# A nanobody on the Glu89 edge of a putative pre-16S rRNA nuclease

The surface covered here centers on a target strand running from Cys85 to Asp91. Around it sit Ile52 on a neighboring strand, Thr80, Pro81, Trp131 and Ala134 on helices, and loop residues such as Ala83, His84 and Gln135. It is a mixed surface: greasy in the middle, with acidic Glu89 and Asp91 toward one end. The target is a putative pre-16S rRNA nuclease from the Bacteroidota/Chlorobiota group, and the sequence shown may be one domain of it.

Target sequence: MRALAVDHGAVRIGLAISDELGMLARPLVVVNNSPNAAQQIAQIARDESVGIIVVGMPHHLDGRETDSTRRVQEFVAQLTPAAHCPVVEWDEAYTTRDAGTLMIASGVKKKKRSQRGQSDLWAAAIILQRWLDAQPR

The binder is a nanobody, numbered sequentially along the chain shown.

Starting nanobody: EVQLVESGGGLVQPGGSLRLSCAASGFTSDDYIDSWVRQAPGKGLEWVSYIIVSTGYTNYADSVKGRFTISRDNSKNTLYLQMNSLRAEDTASYYCARYRQSGSGPSVWGQGTLVTVSS

Modelled complex:
């Protein structure tokens, strides 16, 4: 089953997608965090025949909610009725370092790694790959 | 430890109906999304329908909308799929799957029940 992951940021939203078997995540696209973002992402999920959407949920190490957590929760509330498939939240702590490390391991060149939106794309791919690896198969 | 067991599959003619059941056991809360996923012979997994346990919100794949109905009996912790107007392309193994609506826990899957639609 194909899965889509969402790294919801205040300005930009990174998307990643799996293969049809749900084994390997890859970066897909960055979209602007606009009032229409949930509808745009729901349409991308439909066009790509996605069977589940995974939204990364930021949190403190002790599980406390933040303003970022509340913004993502509001986004999920908008996305759920717009999506044709289930939307699930995945609790992950990510850093810019983790995205950079994945880009290097995947062969992304240094100049390209510095481009706007690249860390957002690879953060989404980290979310998706970790979620896929946690699923039974 | 949630366990999911599907039942109700079988052989049916085109235009016929079947009702699938998914019995859940183990400790549960209402923080789940219960779903039906199918796999046609030689094909990948295809999402069919889901219900958000806490709210009762339901949704369906376009291919089954208007023909299939997902429901849940909370007192029996049992998920159902009523399948009407069955077509040959509905032939698949049907799995129930339980996803946590939030948090880091894994999904739980049943072993599947085979539905064959053939004249």
């Amino acid at each position: 089953m194909r899965a889509l992951a969402v790294d919801h940021g205040a300005v930009r939203i990174g998307l990643a997608i799996s293969d049809e078997l749900g084994m390997l995540a890859r970066p897909l696209v960055v979209v602007n965090n606009s009032p229409n973002a949930a509808q745009q992402i729901a349409q991308i999920a439909r066009d790509e025949s996605v069977g589940i959407i995974v939204v990364g949920m930021p949190h403190h190490l002790d599980g406390r909610e933040t303003d970022s957590t509340r913004r993502v929760q509001e986004f999920v509330a908008q996305l759920t009725p717009a999506a044709h498939c289930p939307v699930v939240e995945w609790d992950e702590a990510y850093t810019t370092r983790d995205a950079g490390t994945l880009m290097i391991a995947s062969g992304v060149k240094k100049k390209k790694r510095s481009q706007r939106g690249q860390s957002d794309l690879w953060a989404a791919a980290i979310i998706l790959q970790r979620w896929l690896d946690a699923q039974p198969r | 430890e949630v366990q999911l067991v599907e039942s109700g599959g079988g052989l049916v003619q085109p235009g016929g109906s079947l009702r699938l059941s998914c019995a859940a056991s183990g400790f549960t809360s209402d923080d789940y999304i219960d779903s039906w996923v199918r796999q046609a012979p030689g094909k990948g997994l295809e999402w069919v329908s889901y219900i958000i346990v806490s709210t009762g919100y339901t949704n369906y794949a376009d291919s089954v909308k208007g023909r299939f109905t997902i429901s849940r009996d909370n007192s029996k912790n049992t998920l159902y799929l009523q399948m009407n107007s069955l077509r040959a392309e509905d032939t698949a193994s049907y799995y129930c799957a339980r996803y946590r609506q939030s948090g880091s826990g894994p999904s739980v899957w049943g072993q599947g029940t085979l539905v064959t639609v053939s004249s």

In the starting model, framework Trp47 and CDR2 Tyr50 cover the target's Cys85 and Pro86, and the side chain of Asn59 hydrogen-bonds to the backbone of Ala83. In CDR3, Tyr99 sits against Ile52 and Trp131, Gln101 pairs backbone to backbone with Glu89, and Ser107 hydrogen-bonds to Gln135. Everything below, structures and binding changes alike, is the output of a computational model judging predicted interfaces; nothing has been measured.

## I52T

Ile52 is in CDR2 and only grazes the target's Thr80. This swap trades a greasy side chain for a smaller, polar one.

As a result of I52T, affinity toward the target is predicted to be lost. The model gives no trustworthy placement for the mutant, so there are no new contacts to read. Losing greasy bulk probably hurts, even where the direct contact is slight. The baseline keeps Ile52.

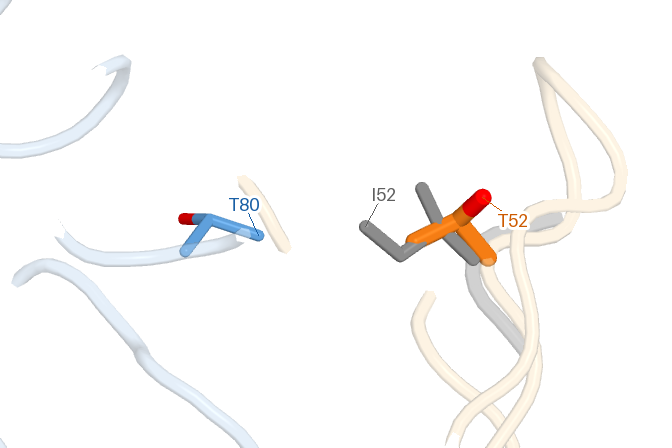
I52T in CDR2, laid onto the earlier design's pose, with the old side chain in gray, the new one in orange and the target's Thr80 in blue. These views use one predicted model apiece and draw its polar contacts as dashes; the discussion ignores those that don't recur across predictions.

## S104Y

Ser104 is in CDR3 and rests against the target's Trp90. The swap puts a large aromatic ring in place of a very small polar side chain.

If I had to sum up S104Y in a word, it'd be worse, as far as the model can predict. The pose is too uncertain to say what Tyr104 touches. A plausible reason is size: the ring may be too bulky for a spot that holds serine. Ser104 stays.

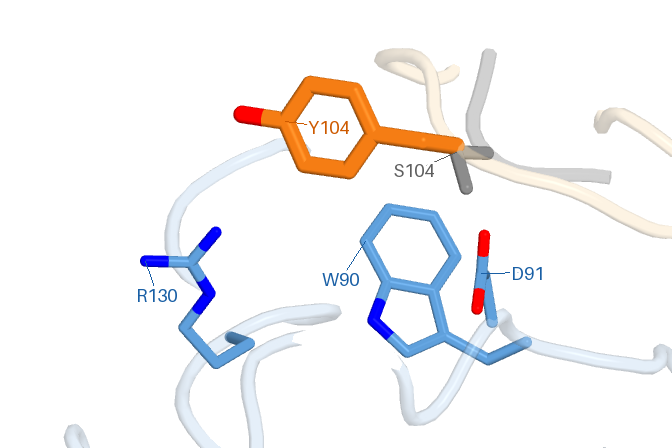
S104Y in CDR3, with the target's Trp90, Asp91 and Arg130.

## I33T

Ile33 is the CDR1 residue at this interface. It lies at the edge of the target's Pro86, Val87 and Val88, touching each lightly. Threonine is similar in shape but more polar.

All told, the I33T variant is predicted to bind the target more weakly. Its contacts can't be read with confidence. The likely reason is polarity, since the neighboring target residues are all greasy and offer a hydroxyl little in return. Ile33 remains in the baseline.

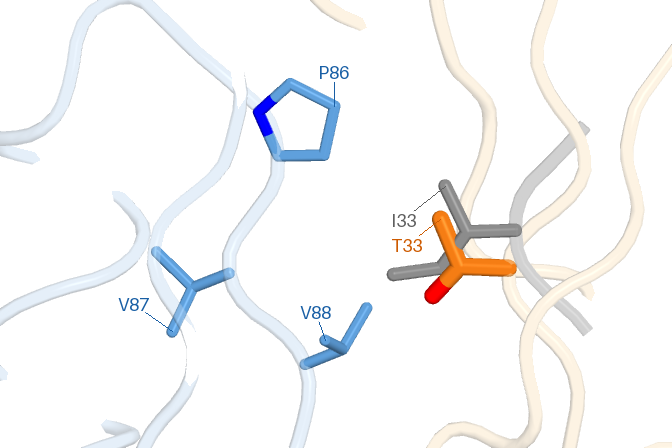
I33T in CDR1, with the target's Pro86, Val87 and Val88.

## Y57F

Tyr57, in CDR2, makes slight contact with the target's Thr80 and Pro81. Phenylalanine keeps the ring and removes only the hydroxyl.

As a result of Y57F, affinity toward the target is, by prediction, lost. No dependable pose comes with the mutant. Because the hydroxyl is the only thing removed, it presumably matters here, though the baseline shows no hydrogen bond that would say how. Tyr57 stays.

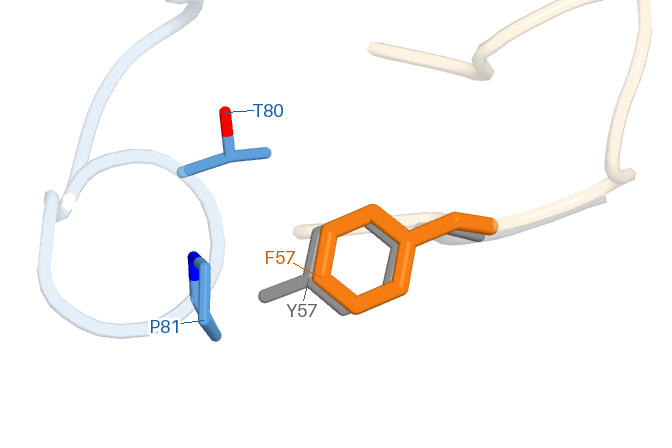
Y57F in CDR2, with the target's Thr80 and Pro81.

## S102H

Ser102, in CDR3, sits against the target's acidic Glu89. Histidine is larger, aromatic and able to carry a positive charge.

If I had to sum up S102H in a word, it'd be better, again as a prediction. His102 still lies against Glu89, so the residue contacted doesn't change. What changes is the chemistry: a bigger side chain that can be partly positive probably suits an acidic neighbor better than a small hydroxyl does. The mutant becomes the baseline, and His102 is carried forward.

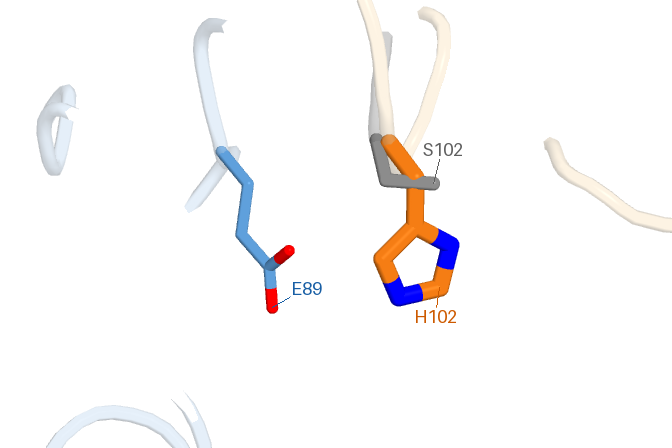
S102H in CDR3, with the target's Glu89.

## Y99N

Tyr99, in CDR3, packs against the target's Ile52 and Trp131. Asparagine is smaller, polar and has no ring.

All told, the Y99N variant is predicted to bind the target much more weakly. The model can't place the mutant reliably. Asparagine most likely fails to replace the aromatic surface that tyrosine offers to a greasy residue and a tryptophan. Tyr99 stays.

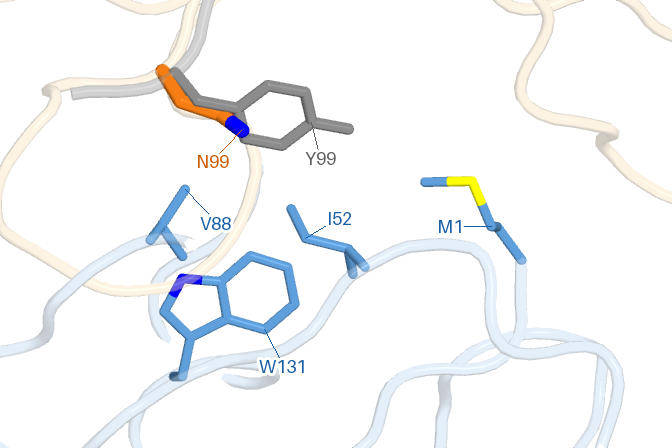
Y99N in CDR3, laid onto the earlier design's pose, with the target's Met1, Ile52, Val88 and Trp131.

## G105D

Gly105, in CDR3, passes close to the target's Trp90 and Gln135 with only light contact. The swap adds a side chain, and a negative charge with it.

As a result of G105D, much of the affinity toward the target is predicted to be lost. No firm set of contacts is available for Asp105. The cause may be the added bulk, the charge or both, and this mutant alone can't separate them. The baseline keeps Gly105.

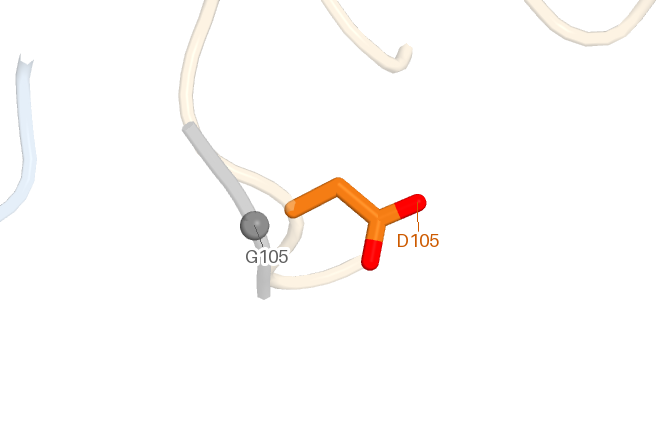
G105D in CDR3, where no target residue lies close enough to be drawn.

## S104E

Ser104 still rests against the target's Trp90, and acidic Asp91 is next along the strand. Glutamate is longer and negatively charged.

If I had to sum up S104E in a word, it'd be worse, and by a wide margin in the model's prediction. The mutant has no pose worth interpreting. A negative side chain brought toward Asp91 probably meets repulsion. Ser104 stays.

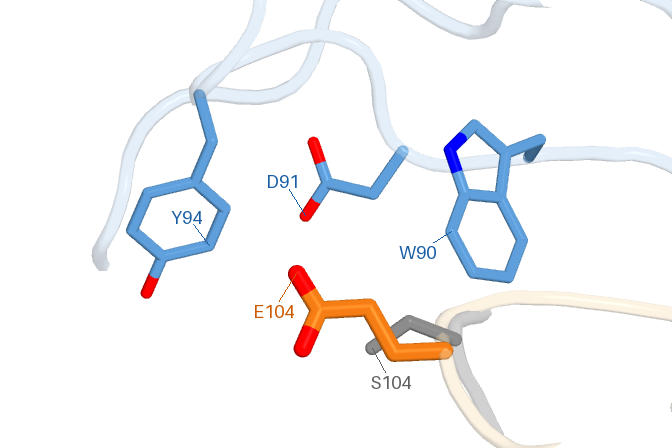
S104E in CDR3, with the target's Trp90, Asp91 and Tyr94.

## S104Y, now beside His102

This is the same swap as before, on a baseline that now has His102 two positions away. Ser104 has the same contact as before, the target's Trp90.

All told, the S104Y variant is predicted to bind the target more weakly in this background too. This time the pose is readable, and Tyr104 does lie against Trp90. The contacts therefore don't explain the loss; the ring's bulk remains a reasonable guess. Ser104 is kept.

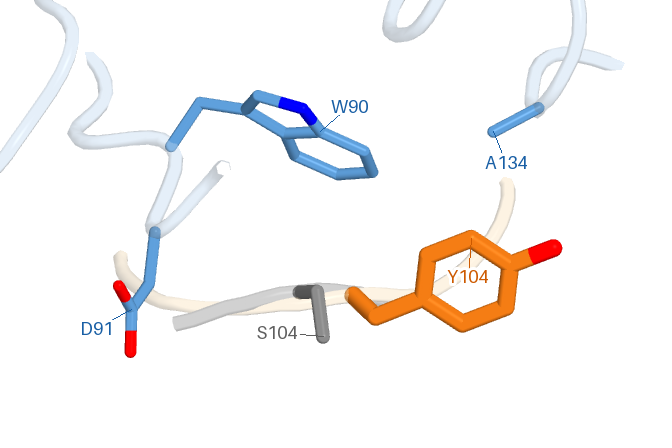
S104Y in CDR3 beside His102, with the target's Trp90, Asp91 and Ala134.

## S104N

The position is again Ser104, against the target's Trp90. Asparagine is modest in size, polar and uncharged.

As a result of S104N, affinity toward the target is gained, according to the prediction. Asn104 keeps the contact with Trp90, adds one with Asp91, and its side chain hydrogen-bonds to the Asp91 backbone. That new bond is the likely source of the gain, and it comes without the charge of glutamate or the bulk of tyrosine. The baseline now carries Asn104 along with His102.

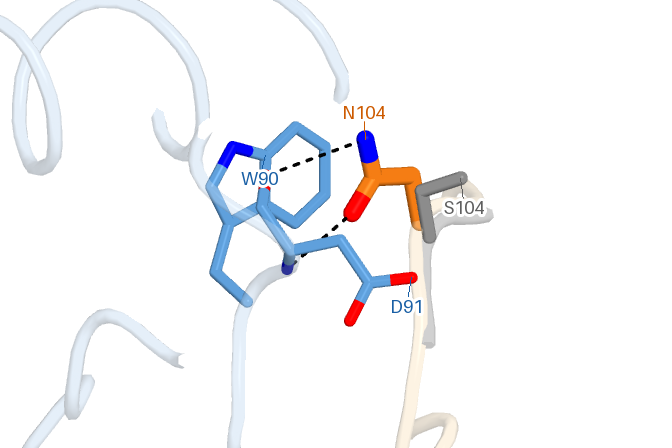
S104N in CDR3, with the target's Trp90 and Asp91.

## I52F

Ile52 of the binder still only skims the target's Thr80. Phenylalanine keeps the greasy character and adds an aromatic ring.

If I had to sum up I52F in a word, it'd be worse, with a large predicted drop. Yet Phe52 makes a fuller contact with Thr80 than isoleucine did, so the contacts don't account for the result. The larger ring may fit poorly in its surroundings. Ile52 stays.

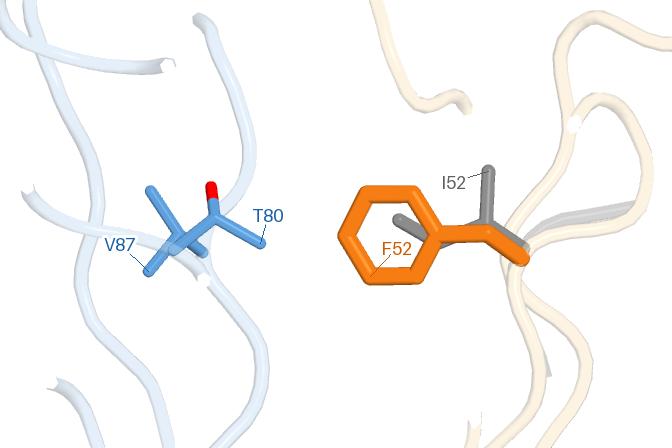
I52F in CDR2, with the target's Thr80 and Val87.

## Y99V

Tyr99 packs against the target's Ile52 and Trp131, as before. Valine is greasy, unlike asparagine, but small and without a ring.

All told, the Y99V variant is predicted to bind the target far more weakly. Val99 keeps Ile52 and picks up Val88, but loses Trp131. Elsewhere, the binder's Ile33 settles more fully against the target's Pro86, which evidently doesn't compensate. Greasiness alone seems insufficient; the size and aromatic ring of tyrosine probably matter. Tyr99 stays.

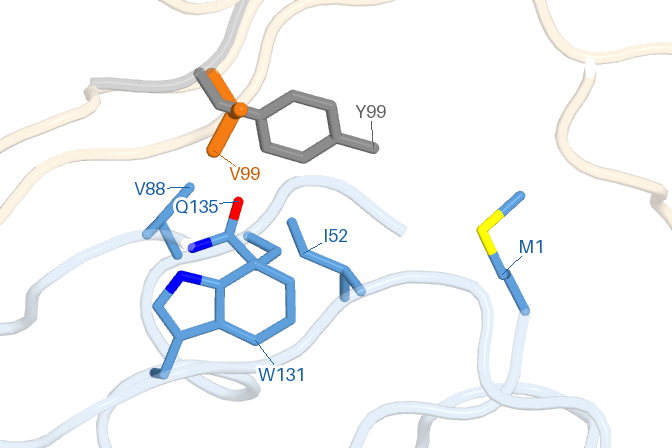
Y99V in CDR3, with the target's Met1, Ile52, Val88, Trp131 and Gln135.

## N104T

Asn104 touches the target's Trp90 and Asp91 and hydrogen-bonds to the Asp91 backbone. Threonine is similar in size, with a hydroxyl in place of the amide.

As a result of N104T, affinity toward the target is lost in the model's prediction. Thr104 still touches both Trp90 and Asp91, but the hydrogen bond is gone, which is the probable reason. Asn104 remains in the baseline.

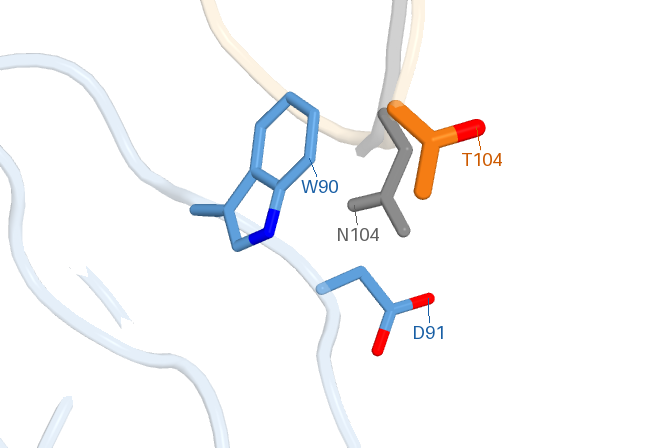
N104T in CDR3, with the target's Trp90 and Asp91.

## G103T

Gly103 lies between His102 and Asn104 and makes light contact with the target's Glu89, Trp90 and Asp91. Threonine adds a small, polar side chain.

If I had to sum up G103T in a word, it'd be better, on the model's prediction. Thr103 itself makes only a faint contact with Glu89. The notable change is next door, where His102 now hydrogen-bonds to Glu89. The benefit may therefore be indirect. The new baseline holds His102, Thr103 and Asn104.

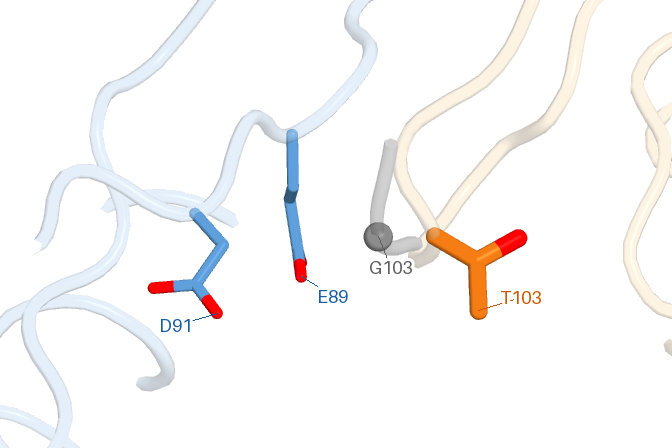
G103T in CDR3, with the target's Glu89 and Asp91.

## G105L

Gly105 runs lightly past the target's Trp90, Ala134 and Gln135. Leucine is bulky and greasy, with no charge.

All told, the G105L variant is predicted to bind the target much more weakly. Its pose is too unsure to interpret. Since an uncharged side chain also fails here, bulk is a likelier common problem than charge. Gly105 stays.

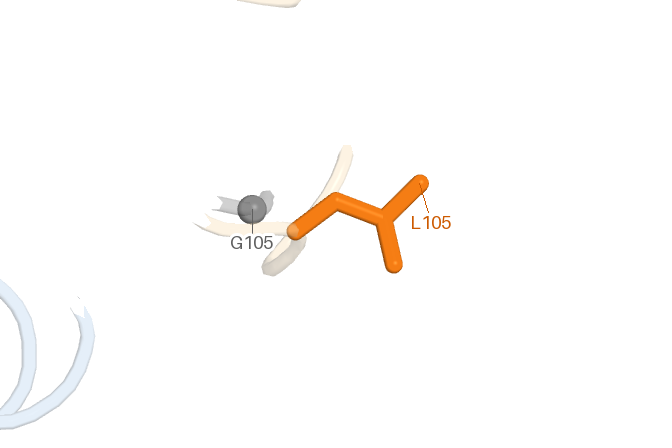
G105L in CDR3, where no target residue lies close enough to be drawn.

## The final design: S102H/G103T/S104N

The best design carries three swaps, all adjacent in CDR3, and is predicted to bind far more strongly than the starting nanobody.

Final nanobody: EVQLVESGGGLVQPGGSLRLSCAASGFTSDDYIDSWVRQAPGKGLEWVSYIIVSTGYTNYADSVKGRFTISRDNSKNTLYLQMNSLRAEDTASYYCARYRQHTNGPSVWGQGTLVTVSS

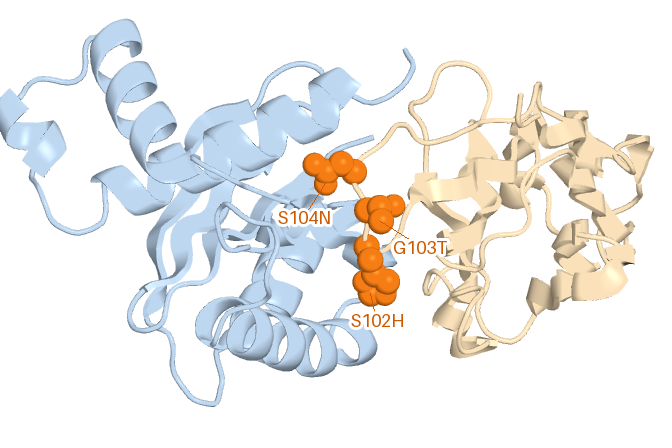
The whole final complex, target in pale blue and binder in pale orange, with the side chains that differ from the start shown as orange spheres.

## What this target wants from a binder

The predictions favor a CDR3 that treats the Glu89 to Asp91 stretch as polar. Position 102 does well with histidine facing Glu89. Position 104 favors a compact, uncharged side chain that can hydrogen-bond to the Asp91 backbone: asparagine does this, while threonine, tyrosine and glutamate all fall short. Threonine at 103 helps with both neighbors already in place; whether it would help without them is untested.

The greasier part of the surface wants different chemistry. Position 99 favors a large aromatic side chain against Ile52 and Trp131, position 33 a greasy one near Pro86 to Val88, and position 52 isoleucine over both a smaller polar residue and a larger ring. Position 57 favors tyrosine with its hydroxyl. Trp47, Tyr50, Asn59, Gln101 and Ser107 also hold the modelled interface, but no swap tests them.

The main things to avoid are a side chain at position 105, where both replacements for glycine do badly, and negative charge near Asp91. A fuller contact is also no guarantee of stronger predicted binding, as Phe52 shows.